# An antibody Fv against a DUF3805 protein

The starting design is an antibody Fv that meets its target, a DUF3805 domain-containing protein from Spirochaetia, mainly through the VH loops. Nothing here was tested at the bench: both the structures and the effects on binding are predictions.

Target sequence: MKRFRGTFFDLEYSDTWEMEIIENVPCFFDPDGIGALQAAAFREPEGTPFNPIEQLGAYLERHGLTLDTDRVAVFDLPSGLQAAACEFMKDDRFWLVNCIVKGDKMLLMLWNSDALPDADTAEAIGRTVMTIRFYD

Starting design: VH: QVQLVQSGAEVRKPGASVKVSCKASGDVFRLDGYSWVRQAPGQGLEWMGGIFPVMGTINYAQAFQGRVTITANESTSTAYMELSSLRSEDTAIYYCAREGFPSYAFDYWGAGTLVTVSS VL: DIQMTQSPSTLSASIGDRVTITCRASEGVYSYLAWYQQKPGKAPKLLIYKASTLQSGAPSRFSGSGSGTDFTLTISSLQPDDFATYYCQQLYKAPLTFGGGTKLEIK

Numbering runs sequentially along each chain. Antibody residues are marked VH or VL, and all others belong to the target.

CDR-H1 lies across the target's strands, near Val25, Gln38 and Ala40. In CDR-H2, VH Met55 nestles among Tyr59, His63, Phe88, Lys90 and Trp95. CDR-H3 covers Phe42 and Met106 with VH Phe101 and VH Pro102, while VH Glu99 forms a salt bridge with Arg62 on a helix that VL also touches. Each mutant is built from, and compared with, the best design so far, called the current lead.

## The VH loops on the strands and helix

The first mutant changes VH Arg30 to Ala in CDR-H1 and VH Thr57 to Ser in CDR-H2. Predicted affinity is about the same, so the starting design stays the current lead. Alanine gives up arginine's contacts with Ile22 and Gln38 but keeps Val25 and the backbone hydrogen bond to Glu23. Serine, with its own hydroxyl, still bonds to His63 and Lys90. The long arginine side chain appears dispensable.

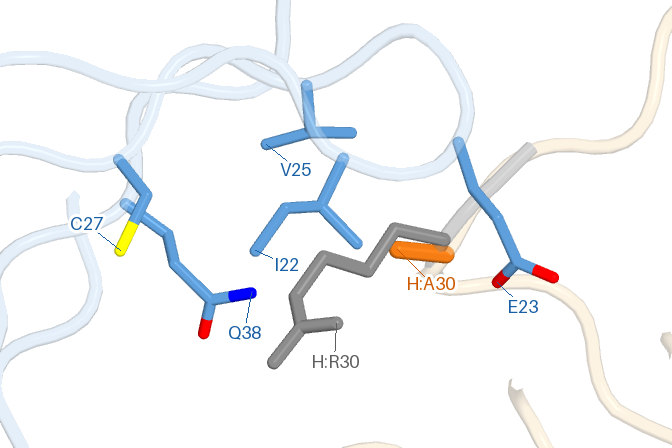
VH Arg30 to Ala near Ile22, Glu23, Val25 and Gln38, with the old side chain gray, the new one orange and target residues blue. Each close-up shows one of several predicted models, with close polar atoms joined by dashes; the discussion ignores those that don't recur across predictions.

Changing VH Arg30 to Leu and VH Phe101 to Met is predicted to be tolerated, with no gain. Leucine rests against Glu23 and Val25 and preserves the backbone bond. Methionine, hydrophobic like the ring it replaces, holds Phe42 and Tyr59, although both it and VH Pro102 lose Met106.

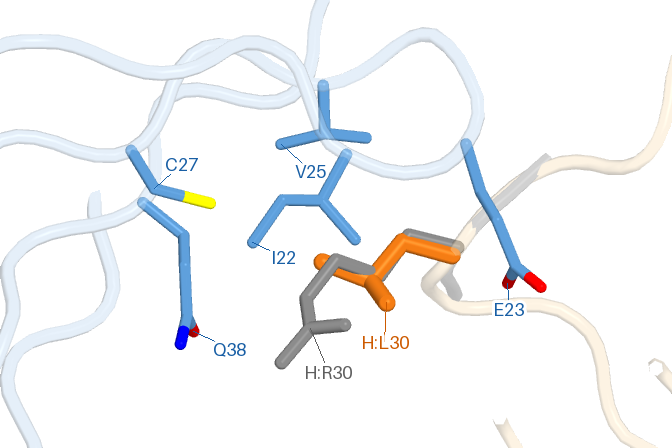
VH Arg30 to Leu, with Ile22, Glu23, Val25 and Gln38.

The next mutant takes VH Met55 to Trp and VH Phe101 to Trp. The calculation strongly disfavors it. VH Trp55 loses Lys90 but reaches Leu110 and hydrogen bonds to Tyr59 and His63, and VH Trp101 adds Leu108. These contacts do not explain the drop. Rigid indoles may fit poorly where smaller side chains sat, but neither edit can be blamed individually.

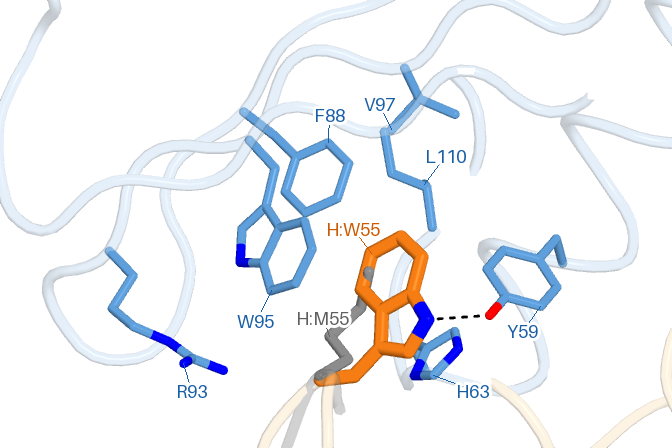
VH Met55 to Trp among Tyr59, His63, Phe88, Trp95 and Leu110.

## Around the Arg62 helix

With VH Phe52 to Tyr in CDR-H2 and VH Tyr104 to Leu in CDR-H3, predicted affinity holds level. The ring at VH 52 still leans on Arg62 and His63. VH Tyr104 lay against Ala58 and Arg62 and bonded to the Tyr59 backbone, whereas leucine only grazes the helix. Those tyrosine contacts seem to contribute little.

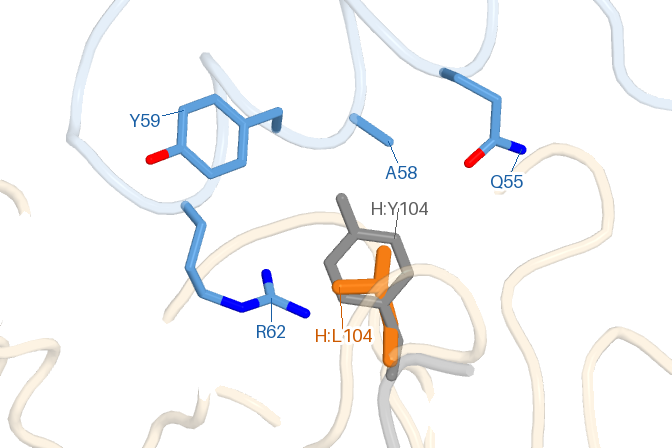
VH Tyr104 to Leu beside Ala58, Tyr59 and Arg62.

VH Phe101 to Asn, paired with VL Tyr92 to Phe in CDR-L3, is expected neither to help nor to hurt. Small, polar asparagine keeps Tyr59 but leaves Phe42 and Met106, and the VL ring stays on Glu61 without its hydroxyl. Even the loss of the bond from VH Thr57 to Lys90 is absorbed. Evidently this design can manage without a ring at VH 101.

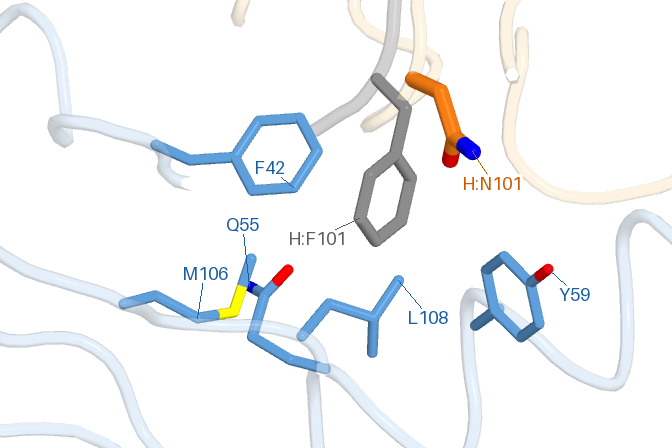
VH Phe101 to Asn, with Phe42, Tyr59, Met106 and Leu108.

Next come VH Tyr104 to Phe and VL Ala94 to Gln, and the calculation is again indifferent. Phenylalanine retains Ala58 and Arg62 but has no hydroxyl for the Tyr59 backbone. Glutamine reaches farther than alanine, which had no steady partner, and bonds to the Arg62 backbone. VL gains other helix contacts while VH Ser77 lets go of Glu23, so gains and losses may cancel.

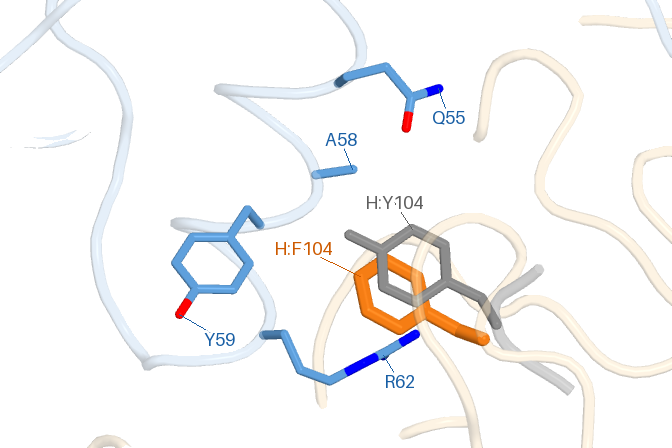
VH Tyr104 to Phe against Gln55, Ala58, Tyr59 and Arg62.

## CDR-H1 and its neighbors

Changing VH Leu31 to Glu and VL Leu91 to Tyr gives higher predicted affinity, and this mutant becomes the current lead. Leucine made nonpolar contact with Ala40 and Leu110, whereas glutamate hydrogen bonds to Gln38 and Tyr59. VL 91 only brushes Arg62, before and after. The likeliest explanation is that the carboxylate satisfies polar groups within a largely hydrophobic surface, though the two edits are not tested apart.

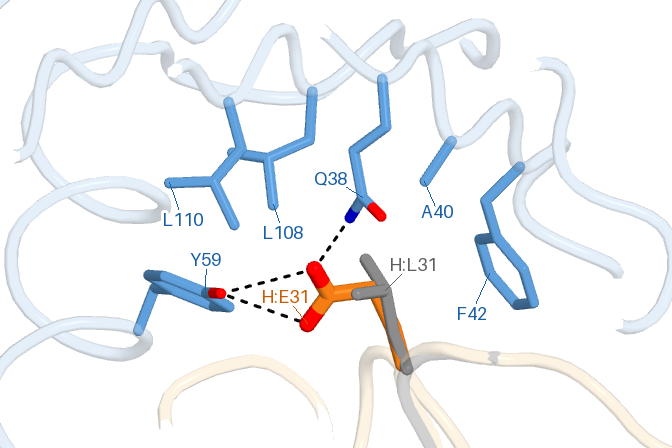
VH Leu31 to Glu among Gln38, Ala40, Tyr59 and Leu110.

On this new background, VH Arg30 to Phe with VL Ala94 to Leu is predicted to be very damaging. The pose shifts. Phenylalanine settles against Val25, Gln38 and Leu110, and the backbone bond to Glu23, which alanine and leucine both kept, disappears. VH Val28 loses Glu23 and Asn24, and VH Glu31 loses Gln38. The ring may be prying CDR-H1 out of place, although VL Leu94, now bonded through its backbone to Glu61, could contribute.

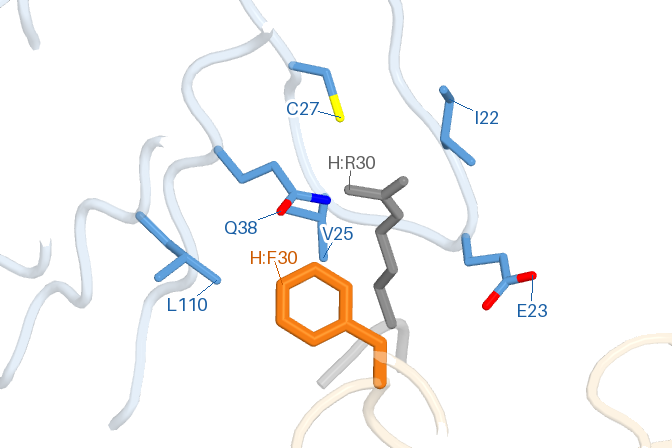
VH Arg30 to Phe, with Glu23, Val25, Gln38 and Leu110.

Predicted affinity is lower for the mutant combining VH Phe29 to Trp and VH Phe52 to Trp. Despite its size, VH Trp29 keeps Val25 but loses Ala40. VH Trp52 touches Arg62 and His63 as before, yet nearby VH Met55 loses a backbone bond to Lys90. One or both sites may lack room for the larger ring.

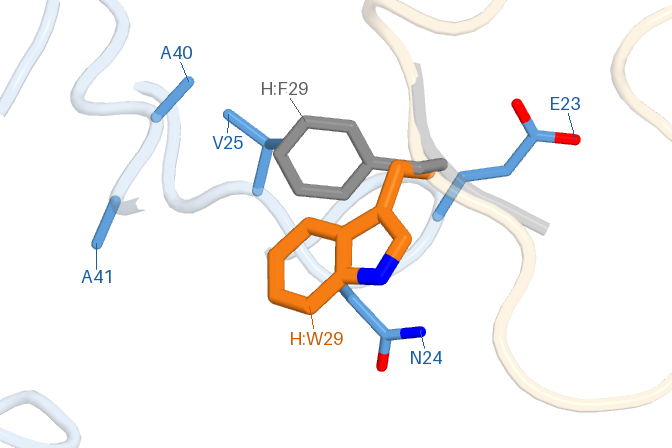
VH Phe29 to Trp near Glu23, Val25 and Ala40.

Three edits now come together: VH Val28 to Ile, VH Glu31 to Phe and VH Val54 to Leu. They are expected to hurt badly. Phenylalanine trades the bonds to Gln38 and Tyr59 for nonpolar contact with Val25, Ala40, Phe42 and Leu108, while VH Phe29 loses Val25 and Ala40, as though displaced. VH Ile28 moves from Glu23 and Asn24 to Val25, and VH Arg30 loses its backbone bond despite gaining a salt bridge to Glu23. VH 54 remains marginal. The added bulk seems to rearrange CDR-H1.

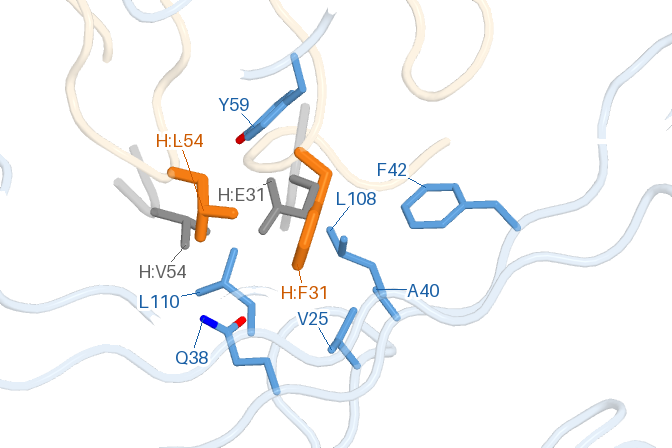
VH Glu31 to Phe and VH Val54 to Leu, with Val25, Gln38, Ala40, Phe42 and Tyr59.

## CDR-H2, CDR-H3 and the adjoining VL loops

Another mutant carries VH Phe52 to Tyr, VH Phe101 to Gln and, in CDR-L2, VL Leu54 to Pro. Predicted affinity is far lower. Tyrosine keeps His63 but not Arg62, glutamine keeps Phe42 but not Tyr59, Met106 or Leu108, and proline loses a faint touch on Glu46. VH Glu31 also parts from Gln38. Tyrosine at VH 52 and an amide at VH 101 were each tolerated earlier, so the cause may be their combination, the changed background or proline's constraint on the backbone.

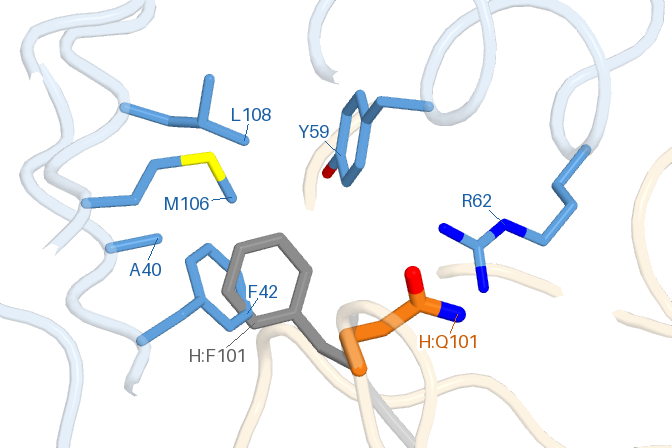
VH Phe101 to Gln, with Phe42, Tyr59, Met106 and Leu108.

The calculation comes down heavily against VH Gly56 to Arg with VH Pro102 to Gln. The mutant cannot be placed reliably on the target, so its contacts are unknown. In the current lead, the glycine skims Lys90 and the proline sits on Phe42 and Met106. Arginine would bring bulk and positive charge near a lysine, while glutamine would loosen CDR-H3 and put a polar group on a hydrophobic patch. Either could be responsible.

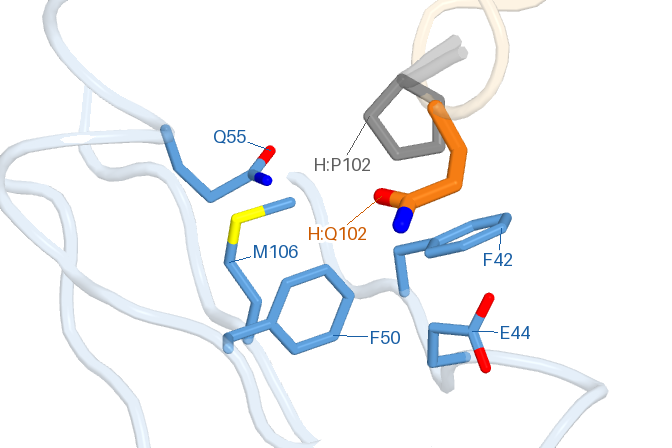
VH Pro102 to Gln, laid onto the current lead's pose near Phe42, Phe50 and Met106.

Consider VH Phe52 to Ile, VH Phe106 to Met and VL Tyr91 to Ala. The set is predicted to be advantageous and becomes the current lead. Isoleucine preserves contact with Arg62 and His63, VH 106 has no steady target partner, and VL 91 still only grazes Arg62. Elsewhere, VH Glu31 gains Leu108, VH Pro102 gains Phe50 and VH Asn59 bonds to the Arg62 backbone, while VH Val28 disengages. Smaller side chains may let the loops settle differently, but no single edit earns the credit.

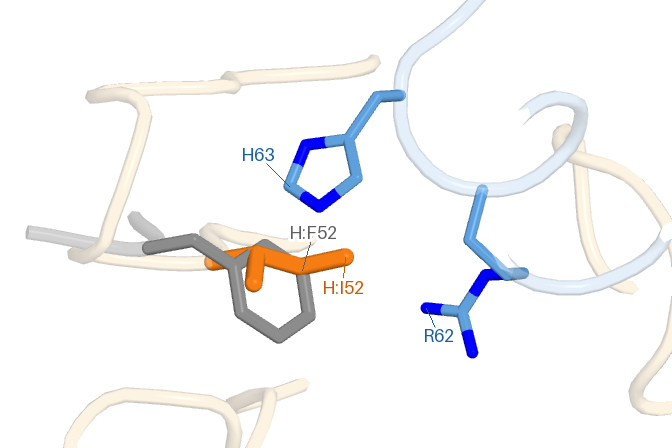
VH Phe52 to Ile against Arg62 and His63.

## The VL rim and the VH contact loops

VL Tyr30 to Phe in CDR-L1 and VL Thr53 to Leu in CDR-L2 leave predicted affinity essentially unchanged and are not kept. The ring meets Glu54 with or without a hydroxyl. Threonine lay on Gly47, while leucine merely skirts Glu44 and Thr48. This polar target loop probably offers little for a hydrophobic side chain to bury.

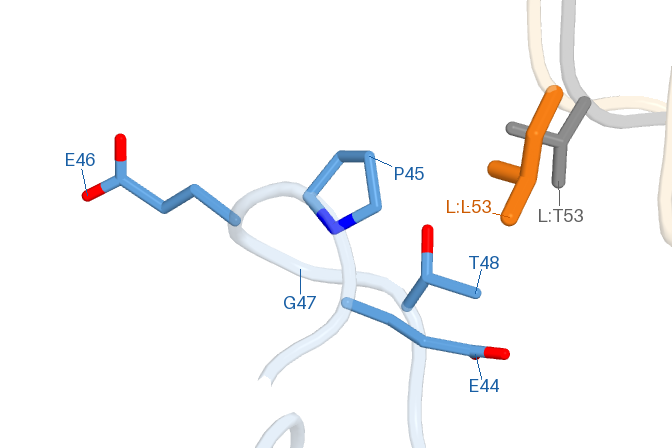
VL Thr53 to Leu beside Glu44, Gly47 and Thr48.

VH Tyr104 to Arg together with VL Thr53 to Lys is favored by the calculation, and both edits enter the current lead. Arginine keeps contact with Arg62 but drops Ala58, and lysine leaves Gly47 to brush Thr48. CDR-H1 regains Ile22, Glu23 and Asn24, though some contacts elsewhere lapse. Neither new residue forms a salt bridge, so their own contacts do not explain the gain. Longer-range attraction to acidic neighbors such as Glu44, Glu46 and Glu61 is one possibility.

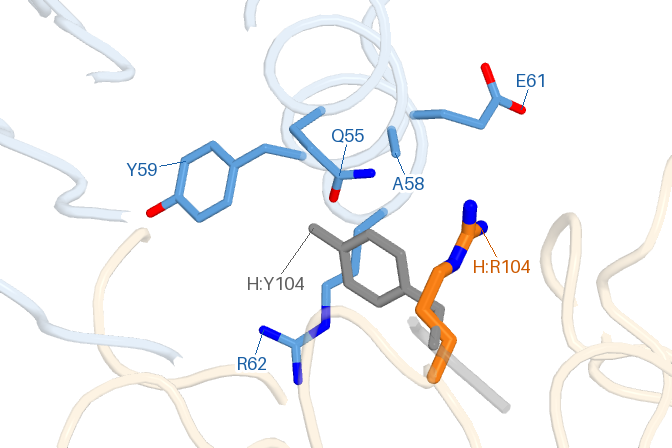
VH Tyr104 to Arg, with Ala58, Glu61 and Arg62.

Changing VH Phe29 to Met and VH Met55 to Gln is expected to do severe harm. No trustworthy binding pose emerges. In the current lead, the phenylalanine covers Val25, Ala40 and Phe42, and the methionine fills the pocket lined by Tyr59, Phe88, Trp95 and Leu110. Losing a flat ring at one site and burying a polar amide at the other could each remove an anchor.

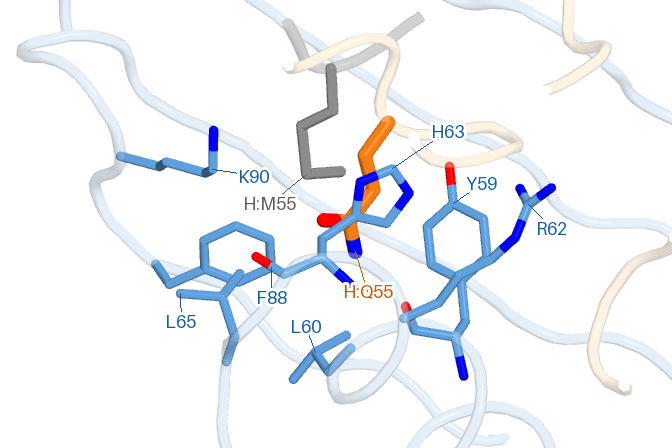
VH Met55 to Gln, laid onto the current lead's pose among Tyr59, His63, Phe88 and Lys90.

## What the target asks of a binder

The best design overall carries VH Glu31, VH Ile52, VH Arg104, VH Met106, VL Lys53 and VL Ala91. Its predicted affinity is far higher than that of the start, and its interface is modelled with confidence.

Final design: VH: QVQLVQSGAEVRKPGASVKVSCKASGDVFREDGYSWVRQAPGQGLEWMGGIIPVMGTINYAQAFQGRVTITANESTSTAYMELSSLRSEDTAIYYCAREGFPSRAMDYWGAGTLVTVSS VL: DIQMTQSPSTLSASIGDRVTITCRASEGVYSYLAWYQQKPGKAPKLLIYKASKLQSGAPSRFSGSGSGTDFTLTISSLQPDDFATYYCQQAYKAPLTFGGGTKLEIK

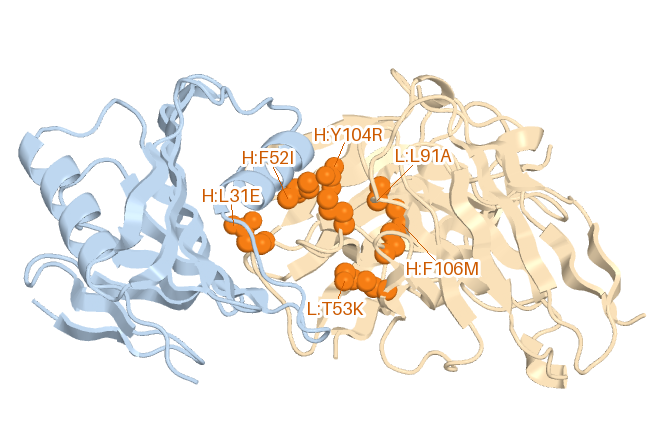
The final complex, with the target pale blue, the binder pale orange and side chains that differ from the start as orange spheres.

The predictions favor an interface carried by VH, with phenylalanine at VH 29 over Val25 and Ala40, flexible methionine at VH 55 in the aromatic pocket, and proline at VH 102 on Phe42 and Met106. Every mutant altering one of these fares worse, though always alongside another edit. Among these nonpolar contacts, they favor glutamate at VH 31 to bond with Gln38 and Tyr59. The final design also retains the backbone bond from VH 30 to Glu23 and the salt bridge from VH Glu99 to Arg62, which goes untested.

Around this core, the calculation leans toward compact hydrophobic residues at VH 52 and VL 91, and positive charge at VH 104 and VL 53, each supported only in combination. VH 101 accepts some smaller side chains, but phenylalanine remains in the best design. The predictions argue against tryptophan at the VH contact sites, new aromatic bulk in CDR-H1, and combinations that put polar side chains at VH 55 or VH 102.